Designing a minibinder against an archaeal hydrolase

This site poses a problem of mixed chemistry: its helices expose oily and aromatic side chains alongside charged ones, and a binder must cover the former without stranding the latter. The target is an archaeal L-2-amino-thiazoline-4-carboxylic acid hydrolase, and the binder has 68 residues in two helices joined by a loop. All structures and outcomes here are a model's predictions, plausible but untested by experiment.

Target sequence: MSIEADMSKLIQPKQSRSLEERYEMLRKTLAHYLLLQVGTFVAAAGFDAIGPAMDILTNMKAELKVQDIKAKPNVSRVEALSQNLAESMGETFDSDYDIETGEGFRTVRLDRCGCIESVVAQAESYGLTKAQARSIFCGTCMSSYRKAAGTLEVSFKGKLRGAHGCSMSFSTNSQTP

Starting binder: MTEEKRRRKRELRRMELIEEEVEELLDMLIEIFEEDGFGGFGAEDREKFLRLADFVRAEVQEEKEKDR

Computed backbone of the complex, before any changes:
């Protein structure tokens, strides 16, 4: 199975590109970066290494989220987690998302995640089915928030939605909508 | 602030966020390969990730320079 992809087909000539087109190019480049990391793990240690490697990434990402949130002791942990997700997956990737706010909870709902949309569009060039890419990358993303929430003593509930979406709920009273 | 200036500010911020994500992932990948038993990067693989990070960094810097 070929893990390498041809970057030349993604990188457009620099002439006359709008700011929006440059952003779209960078978003696609990050999707390539994400897929390339899986290919590198496979090249180094085989397909069976993907799970263990992504588990390590999950822990590292979760720890960074916990550190960032604990550095803001006057911000609700539920609010801080929901805002972290909205910025990192919502705004960064120009996703279609909203935040449902209630007493003691926040639910970030992504109808279309720009990150996974970009990743699954290129997955076959890296020898992954769309379902495999979804499982690997959305699984890592959701697990990092679940683990960060657990460390912060925040209840977590997450699910995948449609082809490119998800929903993650954070609550302080073990009551998740 | 005009609608075009608002759009530019939003898009530039998103490009900066992508750069931050790329840098963070690079640091994590180096740590995993060098400290967690995956044998470190091969030189060719490391160079691919460094070139992608350099590309992203350069694109963001160029857009930021347009505001000066």
């Amino acid at each position: 199975m070929s893990i390498e992809a041809d970057m030349s087909k993604l990188i457009q000539p620099k002439q006359s590109r709008s700011l929006e087109e440059r952003y779209e190019m960078l978003r696609k480049t990050l999707a390539h970066y994400l897929l390339l990391q899986v290919g590198t793990f496979v090249a180094a240690a085989g397909f069976d290494a993907i799970g263990p490697a992504m588990d390590i990434l999950t822990n590292m990402k979760a720890e960074l989220k916990v550190q960032d949130i604990k550095a803001k002791p006057n911000v609700s942990r539920v609010e801080a987690l929901s805002q972290n997700l909205a910025e990192s997956m919502g705004e960064t990737f120009d996703s279609d998302y909203d935040i449902e706010t209630g007493e003691g909870f926040r639910t970030v709902r992504l109808d279309r995640c720009g990150c996974i949309e970009s990743v699954v569009a290129q997955a076959e060039s890296y020898g992954l089915t769309k379902a495999q890419a979804r499982s690997i990358f959305c699984g890592t993303c959701m697990s990092s928030y679940r683990k960060a929430a657990g460390t912060l003593e925040v209840s977590f509930k997450g699910k995948l939605r449609g082809a490119h979406g998800c929903s993650m709920s954070f609550s302080t009273n073990s009551q998740t909508p | 602030m005009t609608e075009e200036k608002r759009r530019r500010k939003r898009e530039l911020r998103r490009m900066e966020l992508i750069e931050e994500e790329v840098e963070e992932l690079l640091d994590m990948l180096i740590e995993i390969f060098e400290e967690d038993g995956f044998g470190g990067f091969g030189a060719e693989d490391r160079e691919k990730f460094l070139r992608l990070a350099d590309f992203v960094r350069a694109e963001v810097q160029e857009e930021k320079e347009k505001d000066r």

Each candidate is built on the running best and compared with it. Changes are always in the binder, and target residues are marked as such.

1. Q: Loop residue D36 rests against target I56. What does D36H do? A: The candidate is predicted to bind better and becomes the running best. H36 touches the same isoleucine, and a largely neutral ring probably suits that oily neighbour better than a carboxylate.

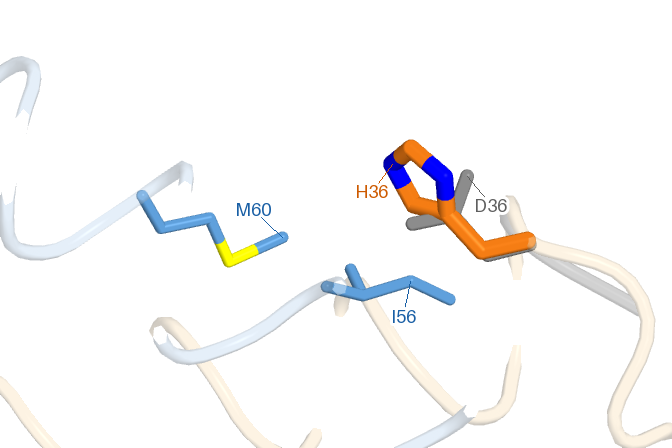
D36H near target I56 and M60, with the old side chain gray, the new one orange and target residues blue. Only one of the repeated predictions is pictured each time, with dashes for its possible hydrogen bonds; some don't hold up in repeat predictions, and the text doesn't count them.

2. Q: M28, in helix 1, lies against target L57, M60, K61 and L64. How does M28Y fare? A: Predicted binding is weaker. Tyrosine turns toward target Q37, F41 and I56 and hydrogen-bonds to the backbone of target A53, but leaves target K61 and L64. Binder L29, E31 and I32 lose contacts, suggesting that the ring crowds them.

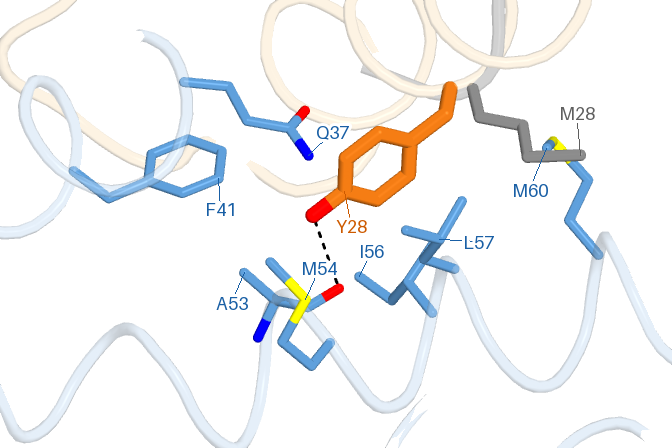
M28Y with target Q37, F41, A53, I56, L57 and M60.

3. Q: R8 touches target L19, and L29 meets target Q37 and F41. In helix 2, E59 pairs with target R22 and touches target M25 and L26. What follows from R8E, L29F and E59L? A: This candidate is predicted to bind far worse. E8 and F29 keep the old partners, while L59 touches target R22 and L26 without a salt bridge. That loss may matter, but the changes cannot be separated.

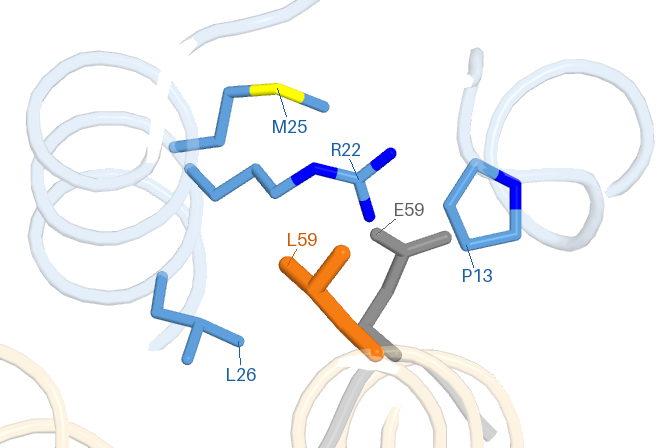
E59L with target R22, M25 and L26.

4. Q: In helix 1, R13 forms a salt bridge with target E87, and V22 touches target Y33. What about R13K with V22L? A: The pair is predicted to bind more tightly and is carried forward. K13 has no lasting contact, but L22 reaches target L30 as well as Y33, and binder V56 now meets target T29. Fuller hydrophobic packing plausibly outweighs the lost bridge.

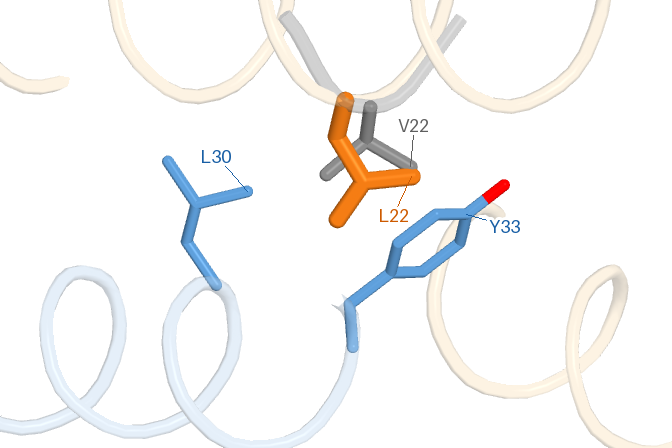
V22L with target L30 and Y33.

5. Q: R8, early in helix 1, leans on target L19. What happens with R8L? A: Predicted binding is far worse, and the model cannot place the binder reliably. Leucine would seem a natural partner for leucine, so this contact does not explain the result. Arginine's charge or reach may matter.

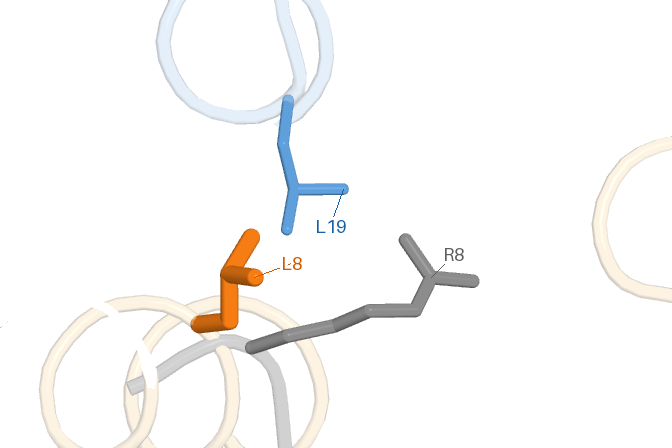
R8L beside target L19.

6. Q: L17, in helix 1, touches target T92. How does L17K compare? A: Predicted binding is about the same, and the running best stands. Lysine also touches target T92, probably because its hydrocarbon stem can substitute for leucine.

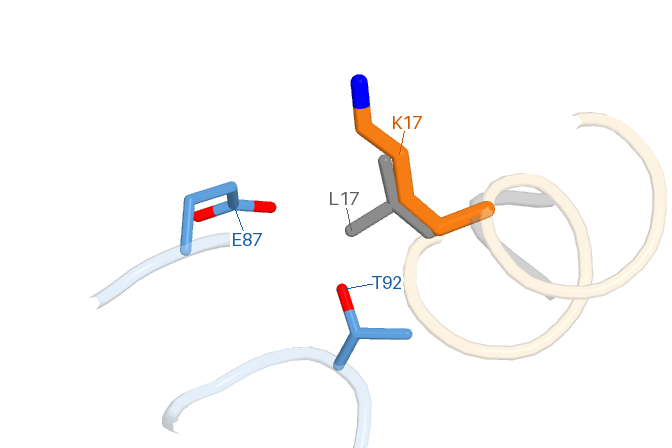
L17K with target E87 and T92.

7. Q: L22 sits against target L30 and Y33. What does L22Y do? A: The candidate is predicted to bind more weakly. Tyrosine keeps both partners and hydrogen-bonds to the backbone of target T29 and L30, while binder V56 loses target T29. A spot that accommodates valine or leucine may be cramped for this ring.

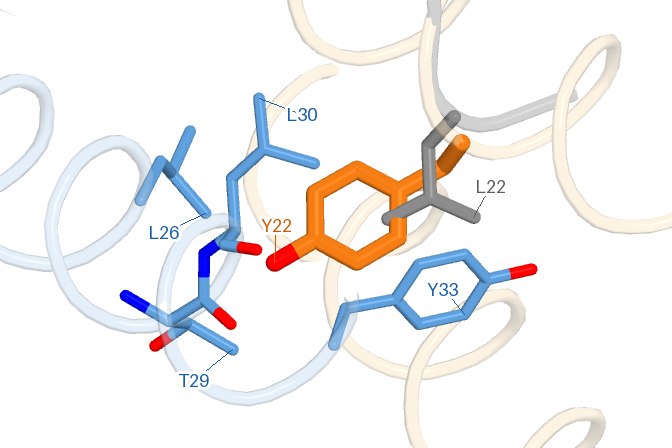
L22Y with target L26, T29, L30 and Y33.

8. Q: In helix 1, E11 touches target L19, and L25 touches target Y33 and L34. What comes of E11I with L25H? A: Tighter binding is predicted, making this the running best. I11 spreads across target L19, E20 and Y23, H25 adds target L57, and binder I18 gains target T92 and F93. Replacing an acid near target E20 with an oily group may help, though neither change is tested alone.

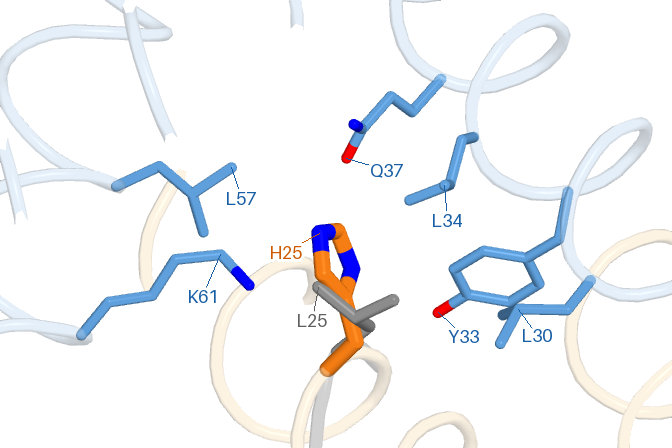
L25H with target Y33, L34 and L57.

9. Q: I18, in helix 1, nestles among target Y23, L26, R27, L30, T92 and F93, while H36 touches target I56. How do I18F and H36F fare? A: They are predicted to bind far worse, with no dependable placement. Phenylalanine may overfill the enclosed space at position 18, but the loop change could also be responsible.

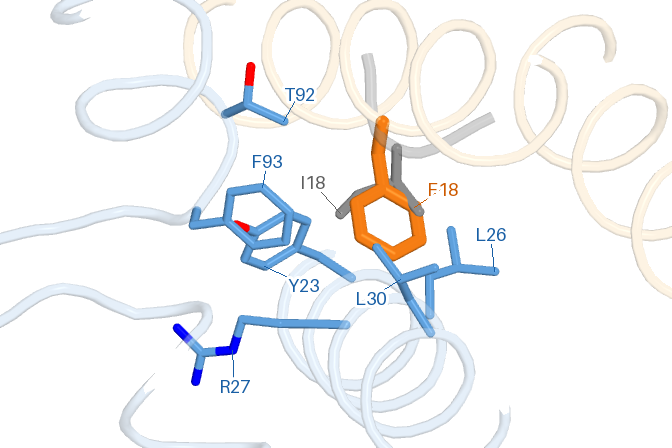
I18F among target Y23, L26, R27, L30, T92 and F93.

10. Q: R8 touches target L19, E31 touches target M60, and V56, in helix 2, meets target L26 and T29. What about R8E, E31I and V56A? A: The model predicts far weaker binding and finds no convincing arrangement. Losing R8 could suffice, given candidate 5, although alanine may also leave a gap at position 56.

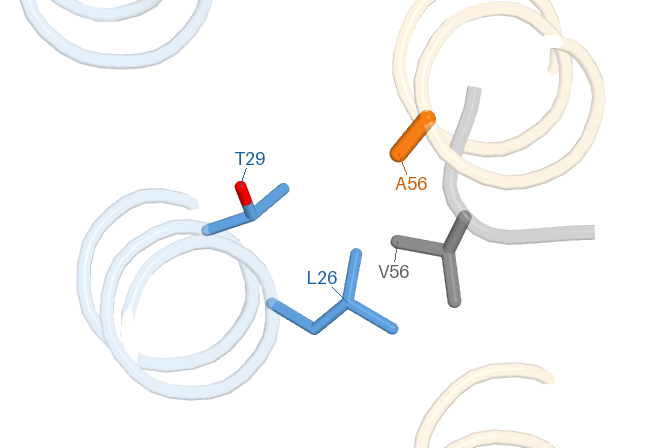
V56A laid onto the earlier design's pose, with target L26 and T29.

11. Q: K48, in helix 2, only grazes target L36. What does K48R do? A: Predicted binding is essentially unchanged, so the change is not kept. Arginine settles against target L36, but it preserves the charge and this peripheral contact apparently adds little.

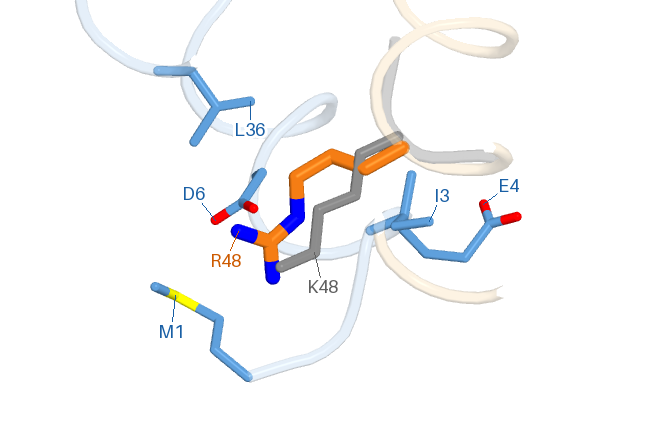
K48R with target E4, D6 and L36.

12. Q: K48 skims target L36, and F55, also in helix 2, rests on target M25. What follows from K48G with F55I? A: The pair is predicted to bind much more weakly. G48 just brushes target Y33, I55 has no stable partner, and binder D45, V56 and E59 lose contacts. Glycine may loosen the helix, and isoleucine may lack the ring's reach.

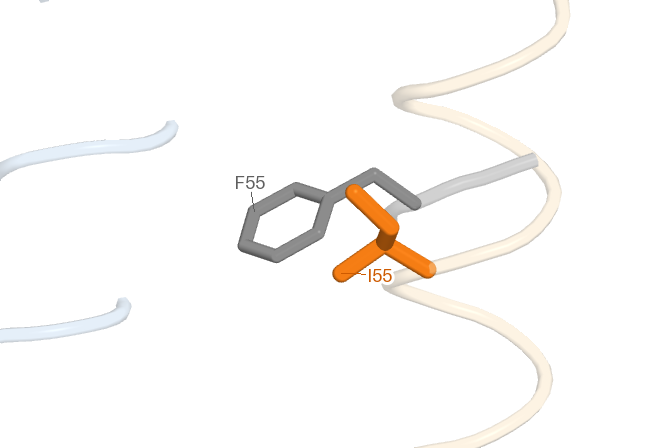
F55I, with the old binder laid onto the new pose and no target residue close enough to draw.

13. Q: R7, in helix 1, forms a salt bridge with target E20. How does R7H compare? A: Predicted binding holds about level, and R7 stays. Histidine hydrogen-bonds to the same glutamate, so a polar partner seems sufficient here.

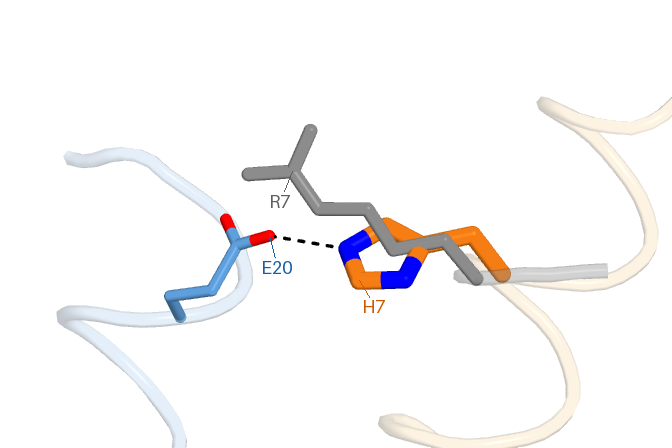
R7H beside target E20.

14. Q: In helix 2, F49 contacts target Y33, L36, Q37 and T40, and E62 pairs with target R22. What happens with F49T and E62Q? A: Far worse binding is predicted, and the binder's position becomes uncertain. Threonine probably cannot cover the ring's patch, and glutamine lacks the charge for a salt bridge. Either could contribute.

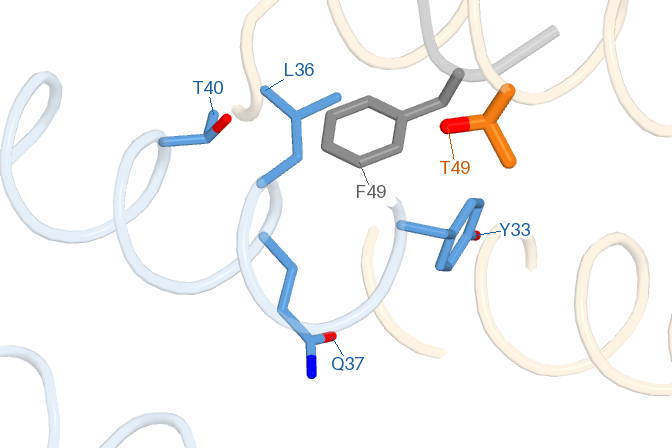
F49T laid onto the earlier design's pose, with target Y33, L36, Q37 and T40.

15. Q: H25 touches target Y33, L34 and L57. E59 pairs with target R22 and touches target M25 and L26, while K66 lies near that arginine's like charge. What about H25G, E59Y and K66Q? A: This candidate is predicted to bind far more weakly. G25 offers only a backbone hydrogen bond to target Y33, Y59 touches target L10, R22 and L26, and Q66 makes no steady contact. Lost packing and the missing salt bridge probably outweigh any relief of repulsion.

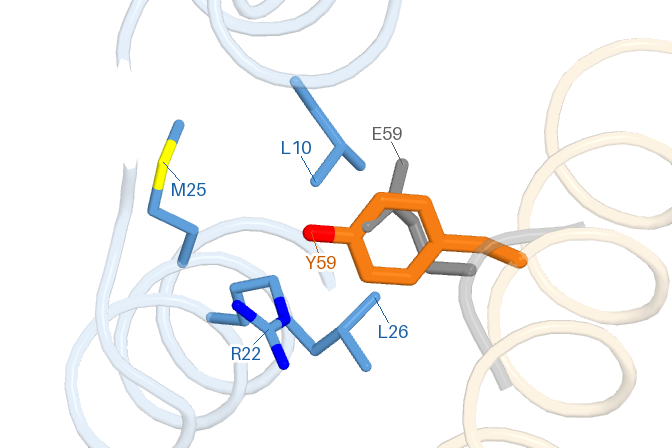
E59Y with target L10, R22, M25 and L26.

16. Q: H25 meets target Y33, L34 and L57, loop residue F41 grazes target T40, and L52, in helix 2, touches target Y33. What do H25L, F41L and L52I do? A: Together they are predicted to bind better and become the running best. The restored L25 lies against target Y33 and hydrogen-bonds to it through its own backbone, L41 stays marginal, and I52 adds target M7 and H32. Broader packing at position 52 may help, but the credit cannot be assigned.

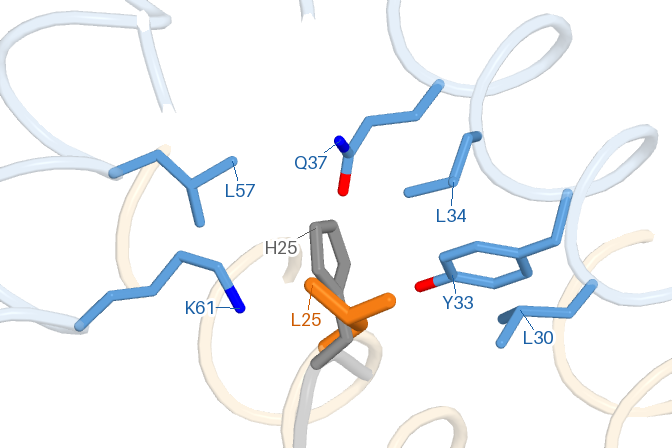
H25L with target Y33, L34 and L57.

17. Q: M15, in helix 1, spans target Y23 and L26, while E63, in helix 2, touches target L19 and pairs with target R22. How do M15L and E63Y fare? A: Predicted binding is worse. L15 keeps only target Y23. Y63 touches both old partners and hydrogen-bonds to the backbone of target L19, which may not repay the lost salt bridge and reduced packing.

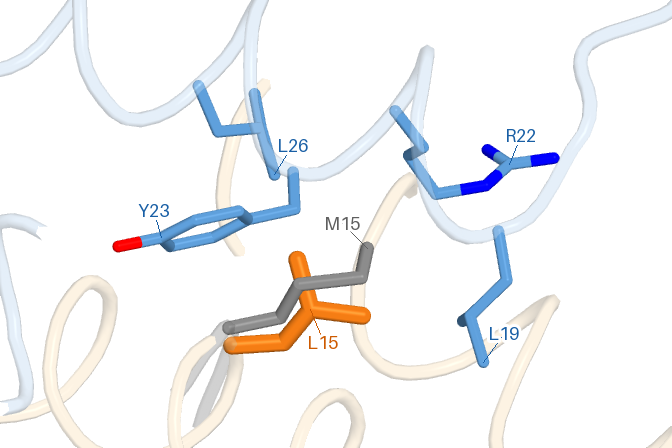
M15L with target L19, R22, Y23 and L26.

The best design is candidate 16, carrying E11I, R13K, V22L, D36H, F41L and L52I. It is predicted to bind far better than the start, with a confidently modelled interface.

Final binder: MTEEKRRRKRILKRMELIEEELEELLDMLIEIFEEHGFGGLGAEDREKFLRIADFVRAEVQEEKEKDR

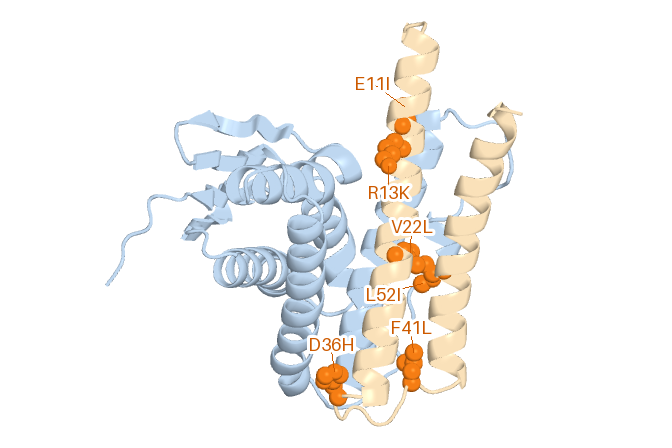
The final complex, with the target pale blue, the binder pale orange and side chains that differ from the start as orange spheres.

The predictions favor a hydrophobic stripe of moderately sized side chains along binder helix 1: I11, M15, I18, L22, L25, M28, L29 and I32, covering the target from L19 and Y23 through L30 and Y33 to F41, L57 and M60. In the loop they prefer histidine to aspartate at position 36. On helix 2 they favor keeping the rings of F49 and F55, with branched I52 and V56 between them.

Among charged residues, they favor binder R8 and the acids E59, E62 and E63 around target R22, although those acids are only replaced alongside other changes. Binder positions 7, 17 and 48 tolerate the polar alternatives tried. The predictions argue against tyrosine at 22 or 28 and, less certainly, against a ring at 18 or glycine within the helices.